# Mutating a minibinder against a bacterial GST N-terminal domain-containing protein

The target, a bacterial GST N-terminal domain-containing protein: MSETQEVTVYSRNHCPYCDQVKKYLQTNNIEYVEKNVELNEAFAEELWNMGMQSVPVTVIGENKILGMNVTKFKQVLNL

The starting binder, 80 residues long: SHNGLSVAAAIAIGLAAVERFVAELQRRGLSKREAKRQFFIFGDEAYGFVQPRFTDDETDEIMEVLHARFRELMRKYKDR

Co-folded model of the target and the binder:
């Protein structure tokens, strides 16, 4: 089932788009793990290693979604 | 989605902004690690400008170019 994919949201404090992504996922009953880059520098390094320099970034399998890209969320999550 | 601003123009403006931002970080004497952290704030502001003016695909294209430029500048960043 598509809903068994692991979903990780890279975020930071005081980030409106991060809040939008988390709310979008919650509203659609998608479980996720949050990695706040301000709480652990390792999370920021993970973003850098995947070629990303902004938050939020939502990782679902091999897909990396920057910001609140509803088109990509719908496609990847089959919504 | 291009009402008054093309993707190419947005990229040119964004690249100039990234370059000015990094030059300012360098002038302030921030370490490379600190500069990378400051870019998250820049990234939020850039995304907030681009996202409402362009399609999702165009936004991804613009932001990828800006991110790539920032990565390139950080490779040359002098940690003083």
């Amino acid at each position: 089932m598509s809903e068994t994919q692991e979903v990780t949201v890279y975020s930071r404090n005081h980030c409106p788009y991060c809040d939008q992504v988390k709310k979008y996922l919650q509203t659609n009953n998608i479980e996720y793990v949050e990695k706040n880059v301000e709480l652990n520098e390792a999370f920021a390094e993970e973003l850098w290693n995947m070629g990303m320099q902004s938050v939020p970034v939502t990782v679902i399998g091999e897909n990396k979604i920057l910001g609140m890209n509803v088109t990509k969320f719908k496609q990847v999550l089959n919504l | 989605s291009h009402n008054g601003l093309s993707v190419a123009a947005a990229i040119a403006i964004g690249l100039a902004a990234v370059e000015r931002f990094v030059a300012e970080l360098q002038r302030r004497g921030l370490s490379k690690r600190e500069a990378k952290r400051q870019f998250f704030i820049f990234g939020d502001e850039a995304y907030g400008f681009v996202q409402p003016r362009f399609t999702d695909d165009e936004t991804d294209e613009i932001m990828e170019v800006l991110h790539a430029r920032f990565r390139e500048l950080m490779r040359k960043y002098k940690d003083r």

The binder met the target with its second and third helices. Helix 2 ran from target Glu41, past a largely hydrophobic patch around Ala44, Leu47 and Trp48, to Tyr17 and Met68, with Arg12 alongside. Helix 3 covered target Trp48, Leu66 and Asn69, and both helices touched the target loop running from Gly51 to Val55.

All structures and binding outcomes here were predicted by computer, with nothing measured. Each mutant was built on the best design so far and compared with it.

## Along helix 2

With Arg37Leu applied to the starting binder, predicted binding went down sharply. Binder Arg37 had only grazed target Glu41, and the mutant could not be placed reliably on the target. So light a contact did not explain so large a drop. Arginine stayed.

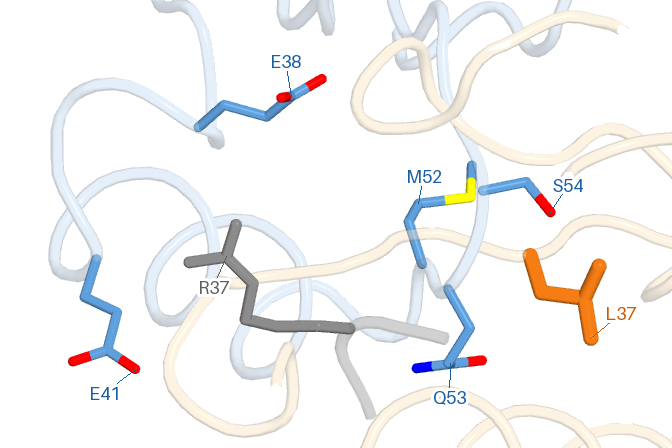
Arg37Leu laid onto the earlier design's pose, with the old side chain gray, the new one orange, and target residues including Glu38 and Glu41 blue. Throughout, dashed lines are the polar contacts of just the one model drawn; the text counts only contacts that most of the models share.

Gln51Lys improved predicted affinity and was carried forward. Where glutamine had brushed target Tyr17, lysine packed against it and hydrogen bonded to the backbone of target Met68. Its longer chain probably suited both jobs, laying methylene groups on the ring while the amine reached the backbone.

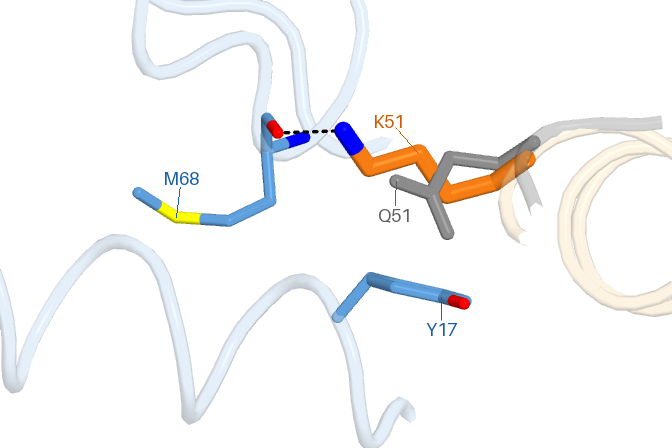
Gln51Lys beside target Tyr17 and Met68.

## The start of helix 3

Modelled engagement of the target by the Asp56Ala mutant waned greatly, and aspartate was retained. It had rested against target Asn69 and Thr71, hydrogen bonding to the threonine's side chain and backbone. Alanine hardly reached Asn69. The bond from binder Lys51 to target Met68 and a salt bridge from binder Asp60 to target Lys72 also went, suggesting that this whole end had loosened.

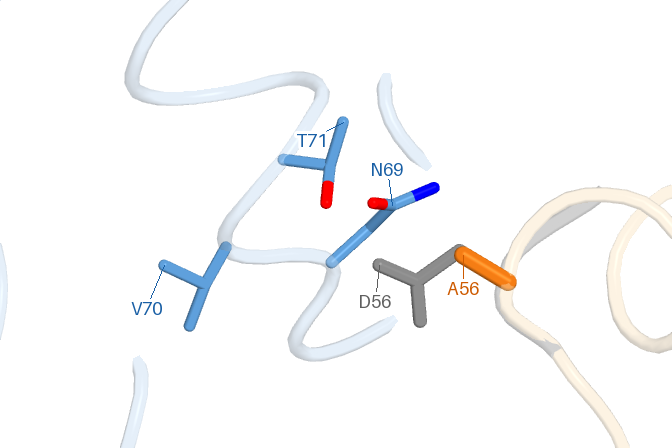
Asp56Ala with target Asn69, Val70 and Thr71.

## The binding face of helix 2

As for Tyr47Val, predicted binding suffered badly, so tyrosine stayed. It had lain against target Tyr17 and Gly67 and hydrogen bonded to the Met68 backbone. No dependable bound arrangement emerged for the mutant. Valine, short and without a hydroxyl, presumably could not span that stretch.

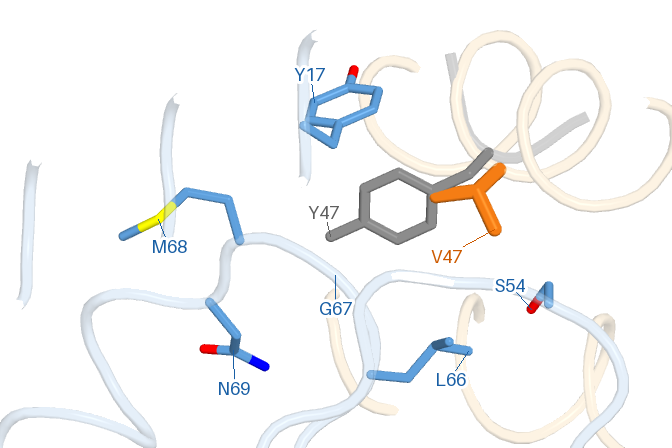
Tyr47Val with target Tyr17, Leu66, Gly67 and Met68.

A binder carrying Phe39Asn was expected to bind about as strongly, and was not kept. Both side chains packed against target Gln53. Binder Phe40 lost contact with target Val37 and Val55, while binder Asp44 gained a hydrogen bond to the Val55 backbone. Binder Arg71 switched its backbone partner from target Gly51 to Trp48. These shifts may have cancelled out.

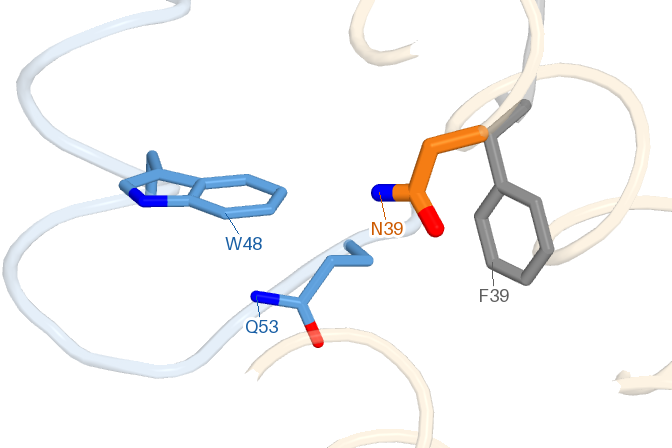
Phe39Asn next to target Trp48 and Gln53.

When Arg33His was applied, computed binding stayed flat, and arginine remained. Its salt bridge with target Glu41 became a hydrogen bond from histidine, with packing preserved. A polar partner seemed to be enough for this glutamate.

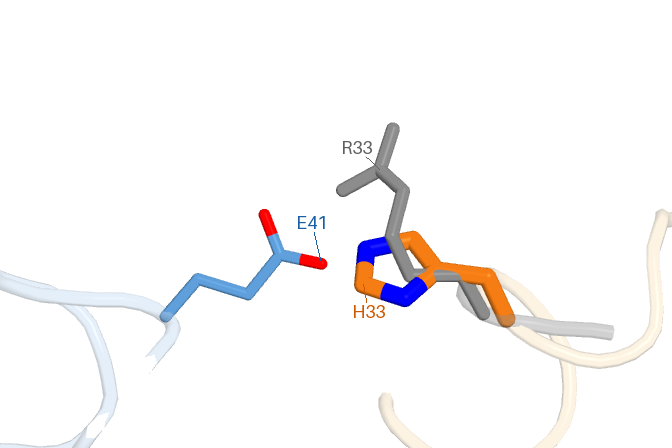
Arg33His facing target Glu41.

## The target strand at Leu66

Met63Leu left predicted affinity far below that of the best design so far and was dropped. Both residues sat against target Leu66, so the local contacts did not explain it. Farther off, binder Phe40 lost target Val37, and binder Asp56 lost its hydrogen bonds to target Thr71. Branched leucine may have seated the helix differently from flexible methionine.

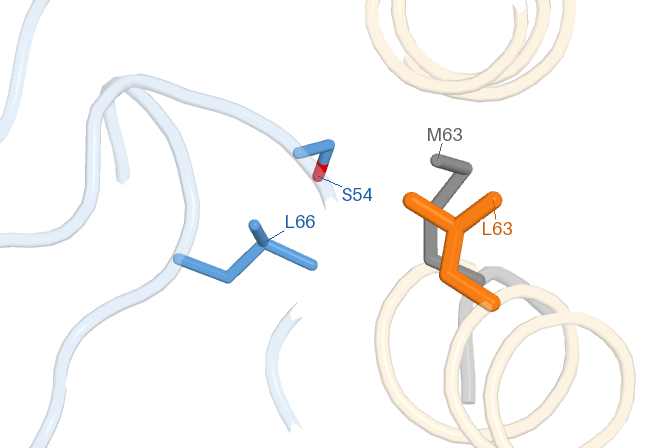
Met63Leu with target Ser54 and Leu66.

## Around target Arg12

The Ile41Leu mutant's predicted engagement was essentially unchanged, and isoleucine stayed. It had only skimmed target Arg12, and leucine made no lasting contact with the target, so there was probably little to lose.

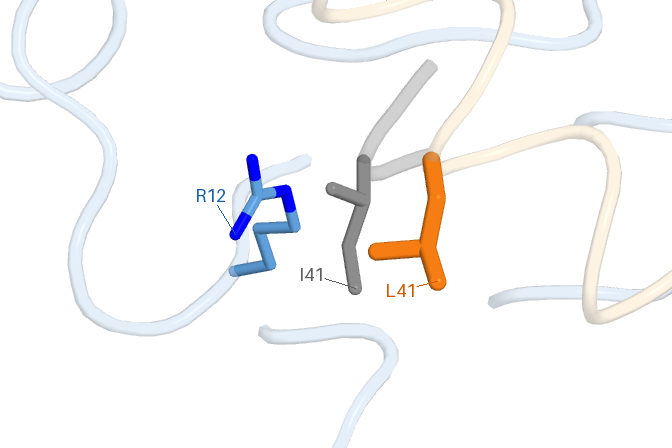
Ile41Leu near target Arg12.

With Asp44Ser, modelled binding improved, making this the best design so far. Aspartate's salt bridge to target Arg12 gave way to a serine hydrogen bond and packing against target Val55. Binder Ile41 settled onto Arg12 and binder Tyr47 onto target Leu66, perhaps because a smaller residue let the helix sit closer. The gain came although binder Phe40 lost Val55 and binder Asp56 lost its bonds to target Thr71, so those bonds were apparently dispensable.

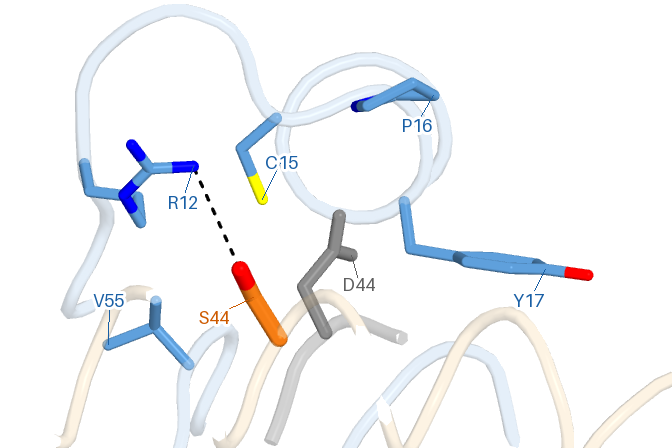
Asp44Ser with target Arg12, Cys15, Tyr17 and Val55.

## Target Trp48 and the loop after it

Edited by Arg71Gln, the binder was predicted to hold the target about as tightly, and arginine was left in place. It had hydrogen bonded to target Gln53 and the Gly51 backbone. Glutamine bonded to the target Trp48 backbone instead and packed against Trp48, Gly51 and Gln53, apparently a fair exchange. New links from binder Lys36 to target Glu45 and from the binder Gly43 backbone to target Ser54 brought no net gain.

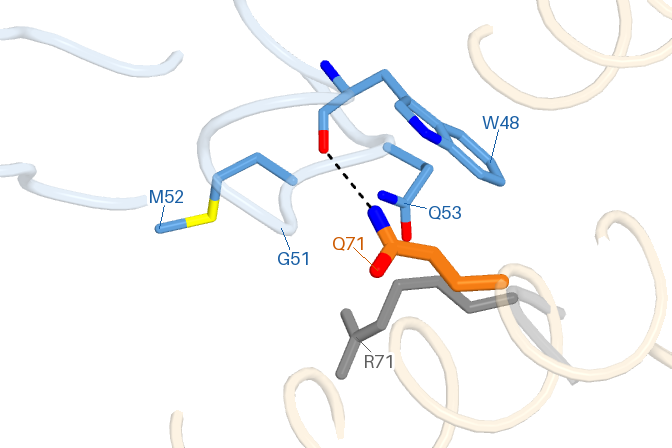
Arg71Gln with target Trp48, Gly51, Met52 and Gln53.

Once Phe39Ile was applied, predicted binding went up, and the mutation was kept. Isoleucine held on to target Gln53 and added Trp48. Binder Phe40 also reached Trp48 while leaving target Val37, and binder Phe70 came off Trp48. Binder Ser44 lost its bond to target Arg12. The Lys36 and Gly43 links seen in the previous mutant appeared too, but since they had brought no gain there, hydrophobic packing around the tryptophan seemed the likelier cause.

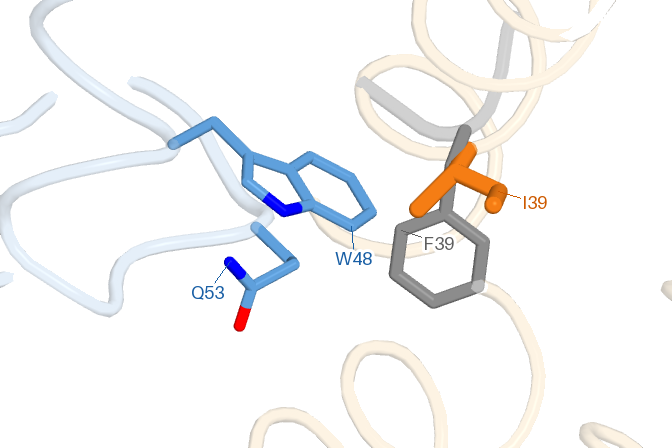
Phe39Ile beside target Trp48 and Gln53.

## From target Tyr17 to the Ser54 loop

Tyr47Ala greatly diminished computed affinity and was discarded. Tyrosine had covered target Tyr17, Leu66 and Gly67 and bonded to the Met68 backbone, whereas alanine scarcely met Tyr17. Binder Gly43 also lost its bond to target Ser54. Together with the valine mutant, this suggested a need for tyrosine's reach, though neither separated the ring's contribution from the hydroxyl's.

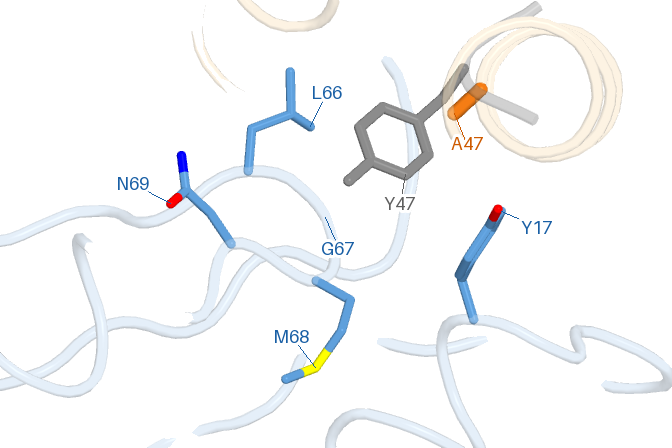
Tyr47Ala with target Tyr17, Leu66, Gly67 and Met68.

Predicted engagement weakened in the His67Asn mutant, so histidine stayed. Its ring had nestled among target Met52, Gln53, Ser54 and Leu66 and hydrogen bonded to Ser54. Asparagine kept only Gln53, and the bond from binder Gly43 to Ser54 vanished. The amide was probably too small to fill the space.

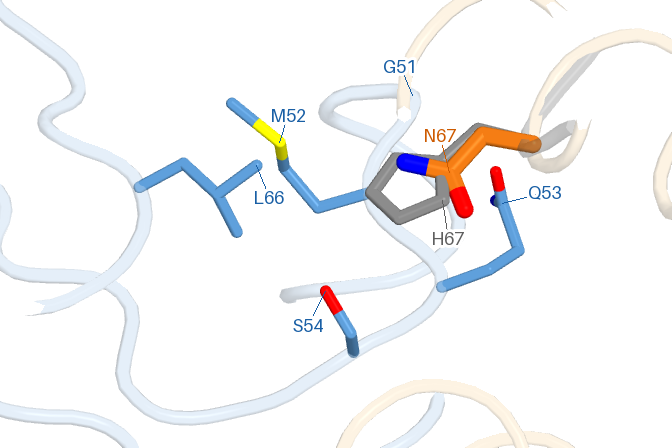
His67Asn among target Met52, Gln53, Ser54 and Leu66.

In the case of Ser44Thr, modelled binding was about the same, and serine remained. By now serine packed against target Val55 and hydrogen bonded to its backbone, and threonine did both. Threonine also touched target Arg12, while binder Ile41 lost that contact. Either small hydroxyl side chain seemed to fit.

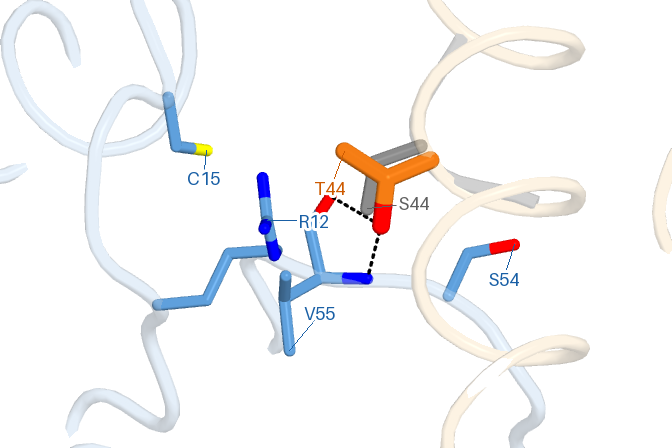
Ser44Thr with target Arg12, Cys15, Ser54 and Val55.

Given His67Tyr, the binder was expected to bind less strongly, and histidine was again retained. Tyrosine had the same target neighbours and still hydrogen bonded to target Ser54, so its own contacts did not explain the drop. As with asparagine, though, binder Gly43 lost its bond to Ser54. A larger ring may have disturbed the fit of neighbouring helix 2.

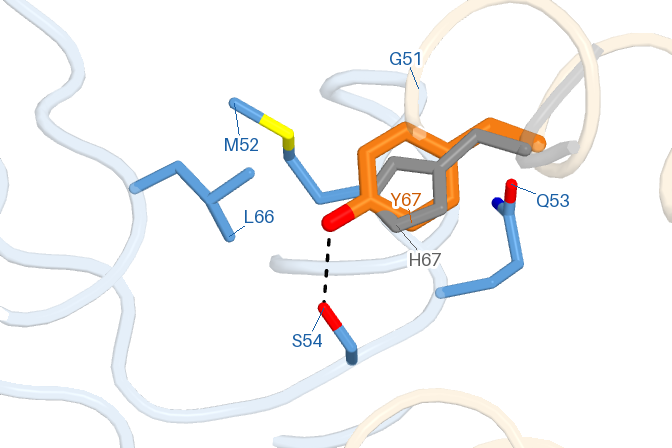
His67Tyr among target Met52, Gln53, Ser54 and Leu66.

## The target surface from Val37 to Trp48

Applying Phe40Lys sent predicted binding steeply down, and phenylalanine stayed. Its ring had contacted target Ala44, Leu47, Trp48, Gln53 and Ser54. Lysine kept only Ala44 and Gln53, and binder Ser44 lost its packing against target Val55. Replacing a broad ring with a thin, charged chain likely cost both hydrophobic burial and desolvation energy.

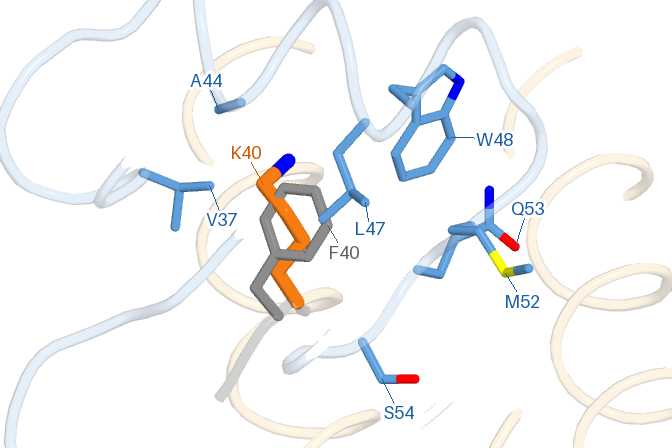
Phe40Lys with target Ala44, Leu47, Trp48, Gln53 and Ser54.

Ile39Gln lowered predicted affinity relative to the best design so far and was not adopted. Both residues touched target Trp48 and Gln53, so the contacts alone gave no reason. Since phenylalanine had done no better than asparagine, isoleucine's advantage probably involved its compact shape as well as its hydrophobicity.

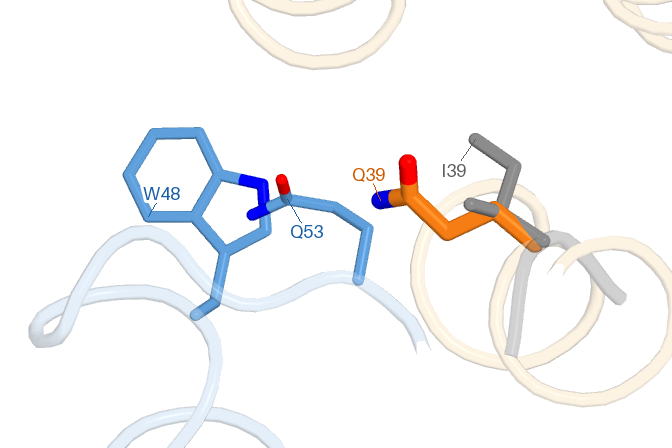
Ile39Gln next to target Trp48 and Gln53.

Modelled engagement by the Arg37Leu mutant strengthened on this background, and leucine was kept. Arginine had by now formed a salt bridge with target Glu41, which leucine traded for packing against target Val37 and Glu38. Binder Phe40 regained Val37, and binder Ser44 moved its hydrogen bond from target Val55 back to Arg12. The same mutation had fared very poorly in the starting binder. The intervening mutations may have positioned helix 2 so that leucine could extend the hydrophobic patch, but no mutant isolated which of them mattered.

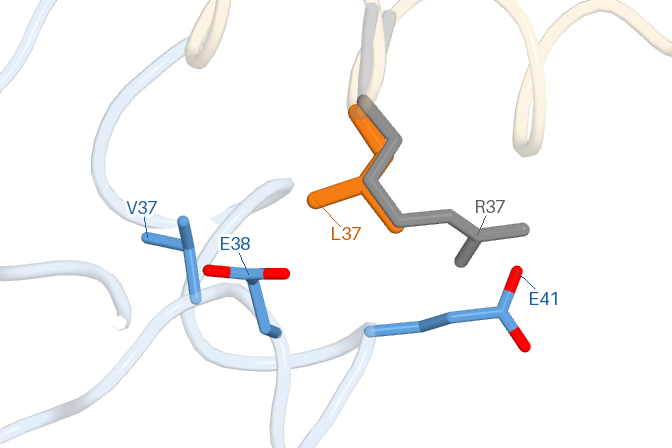
Arg37Leu with target Val37, Glu38 and Glu41.

## The whole interface

The best design overall combined Arg37Leu, Phe39Ile, Asp44Ser and Gln51Lys, all on helix 2. It was predicted to bind far better than the start, with a confidently modelled interface.

Its sequence: SHNGLSVAAAIAIGLAAVERFVAELQRRGLSKREAKLQIFIFGSEAYGFVKPRFTDDETDEIMEVLHARFRELMRKYKDR

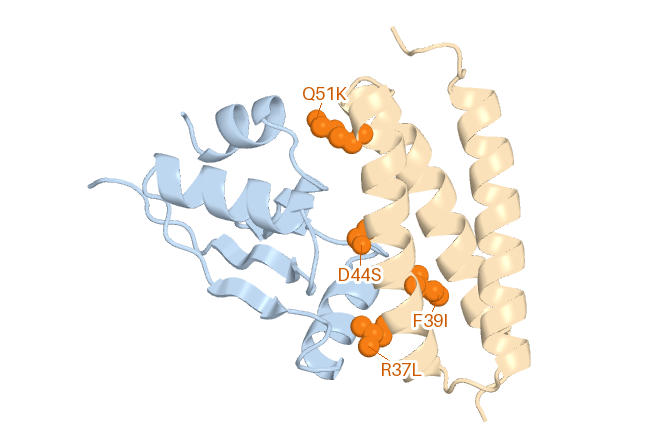
The final complex, with the target pale blue, the binder pale orange, and side chains that differ from the start as orange spheres.

The predictions favored a binder anchored by Phe40 on the target's hydrophobic patch, Tyr47 reaching the target Met68 backbone, Met63 over target Leu66, His67 against the target Ser54 loop, and Asp56 near target Asn69. Around these, they preferred isoleucine at binder position 39, a small hydroxyl at 44 and lysine at 51, with leucine at 37 favored only once those three were present. Binder positions 33, 41 and 71 each tolerated the one substitute tried.

They argued against putting a charge like lysine's at binder position 40, shortening 47 or 56, resizing 67, or treating leucine as a safe stand-in for methionine at 63. At binder positions 37 and 44, a close fit was ultimately favored over a salt bridge.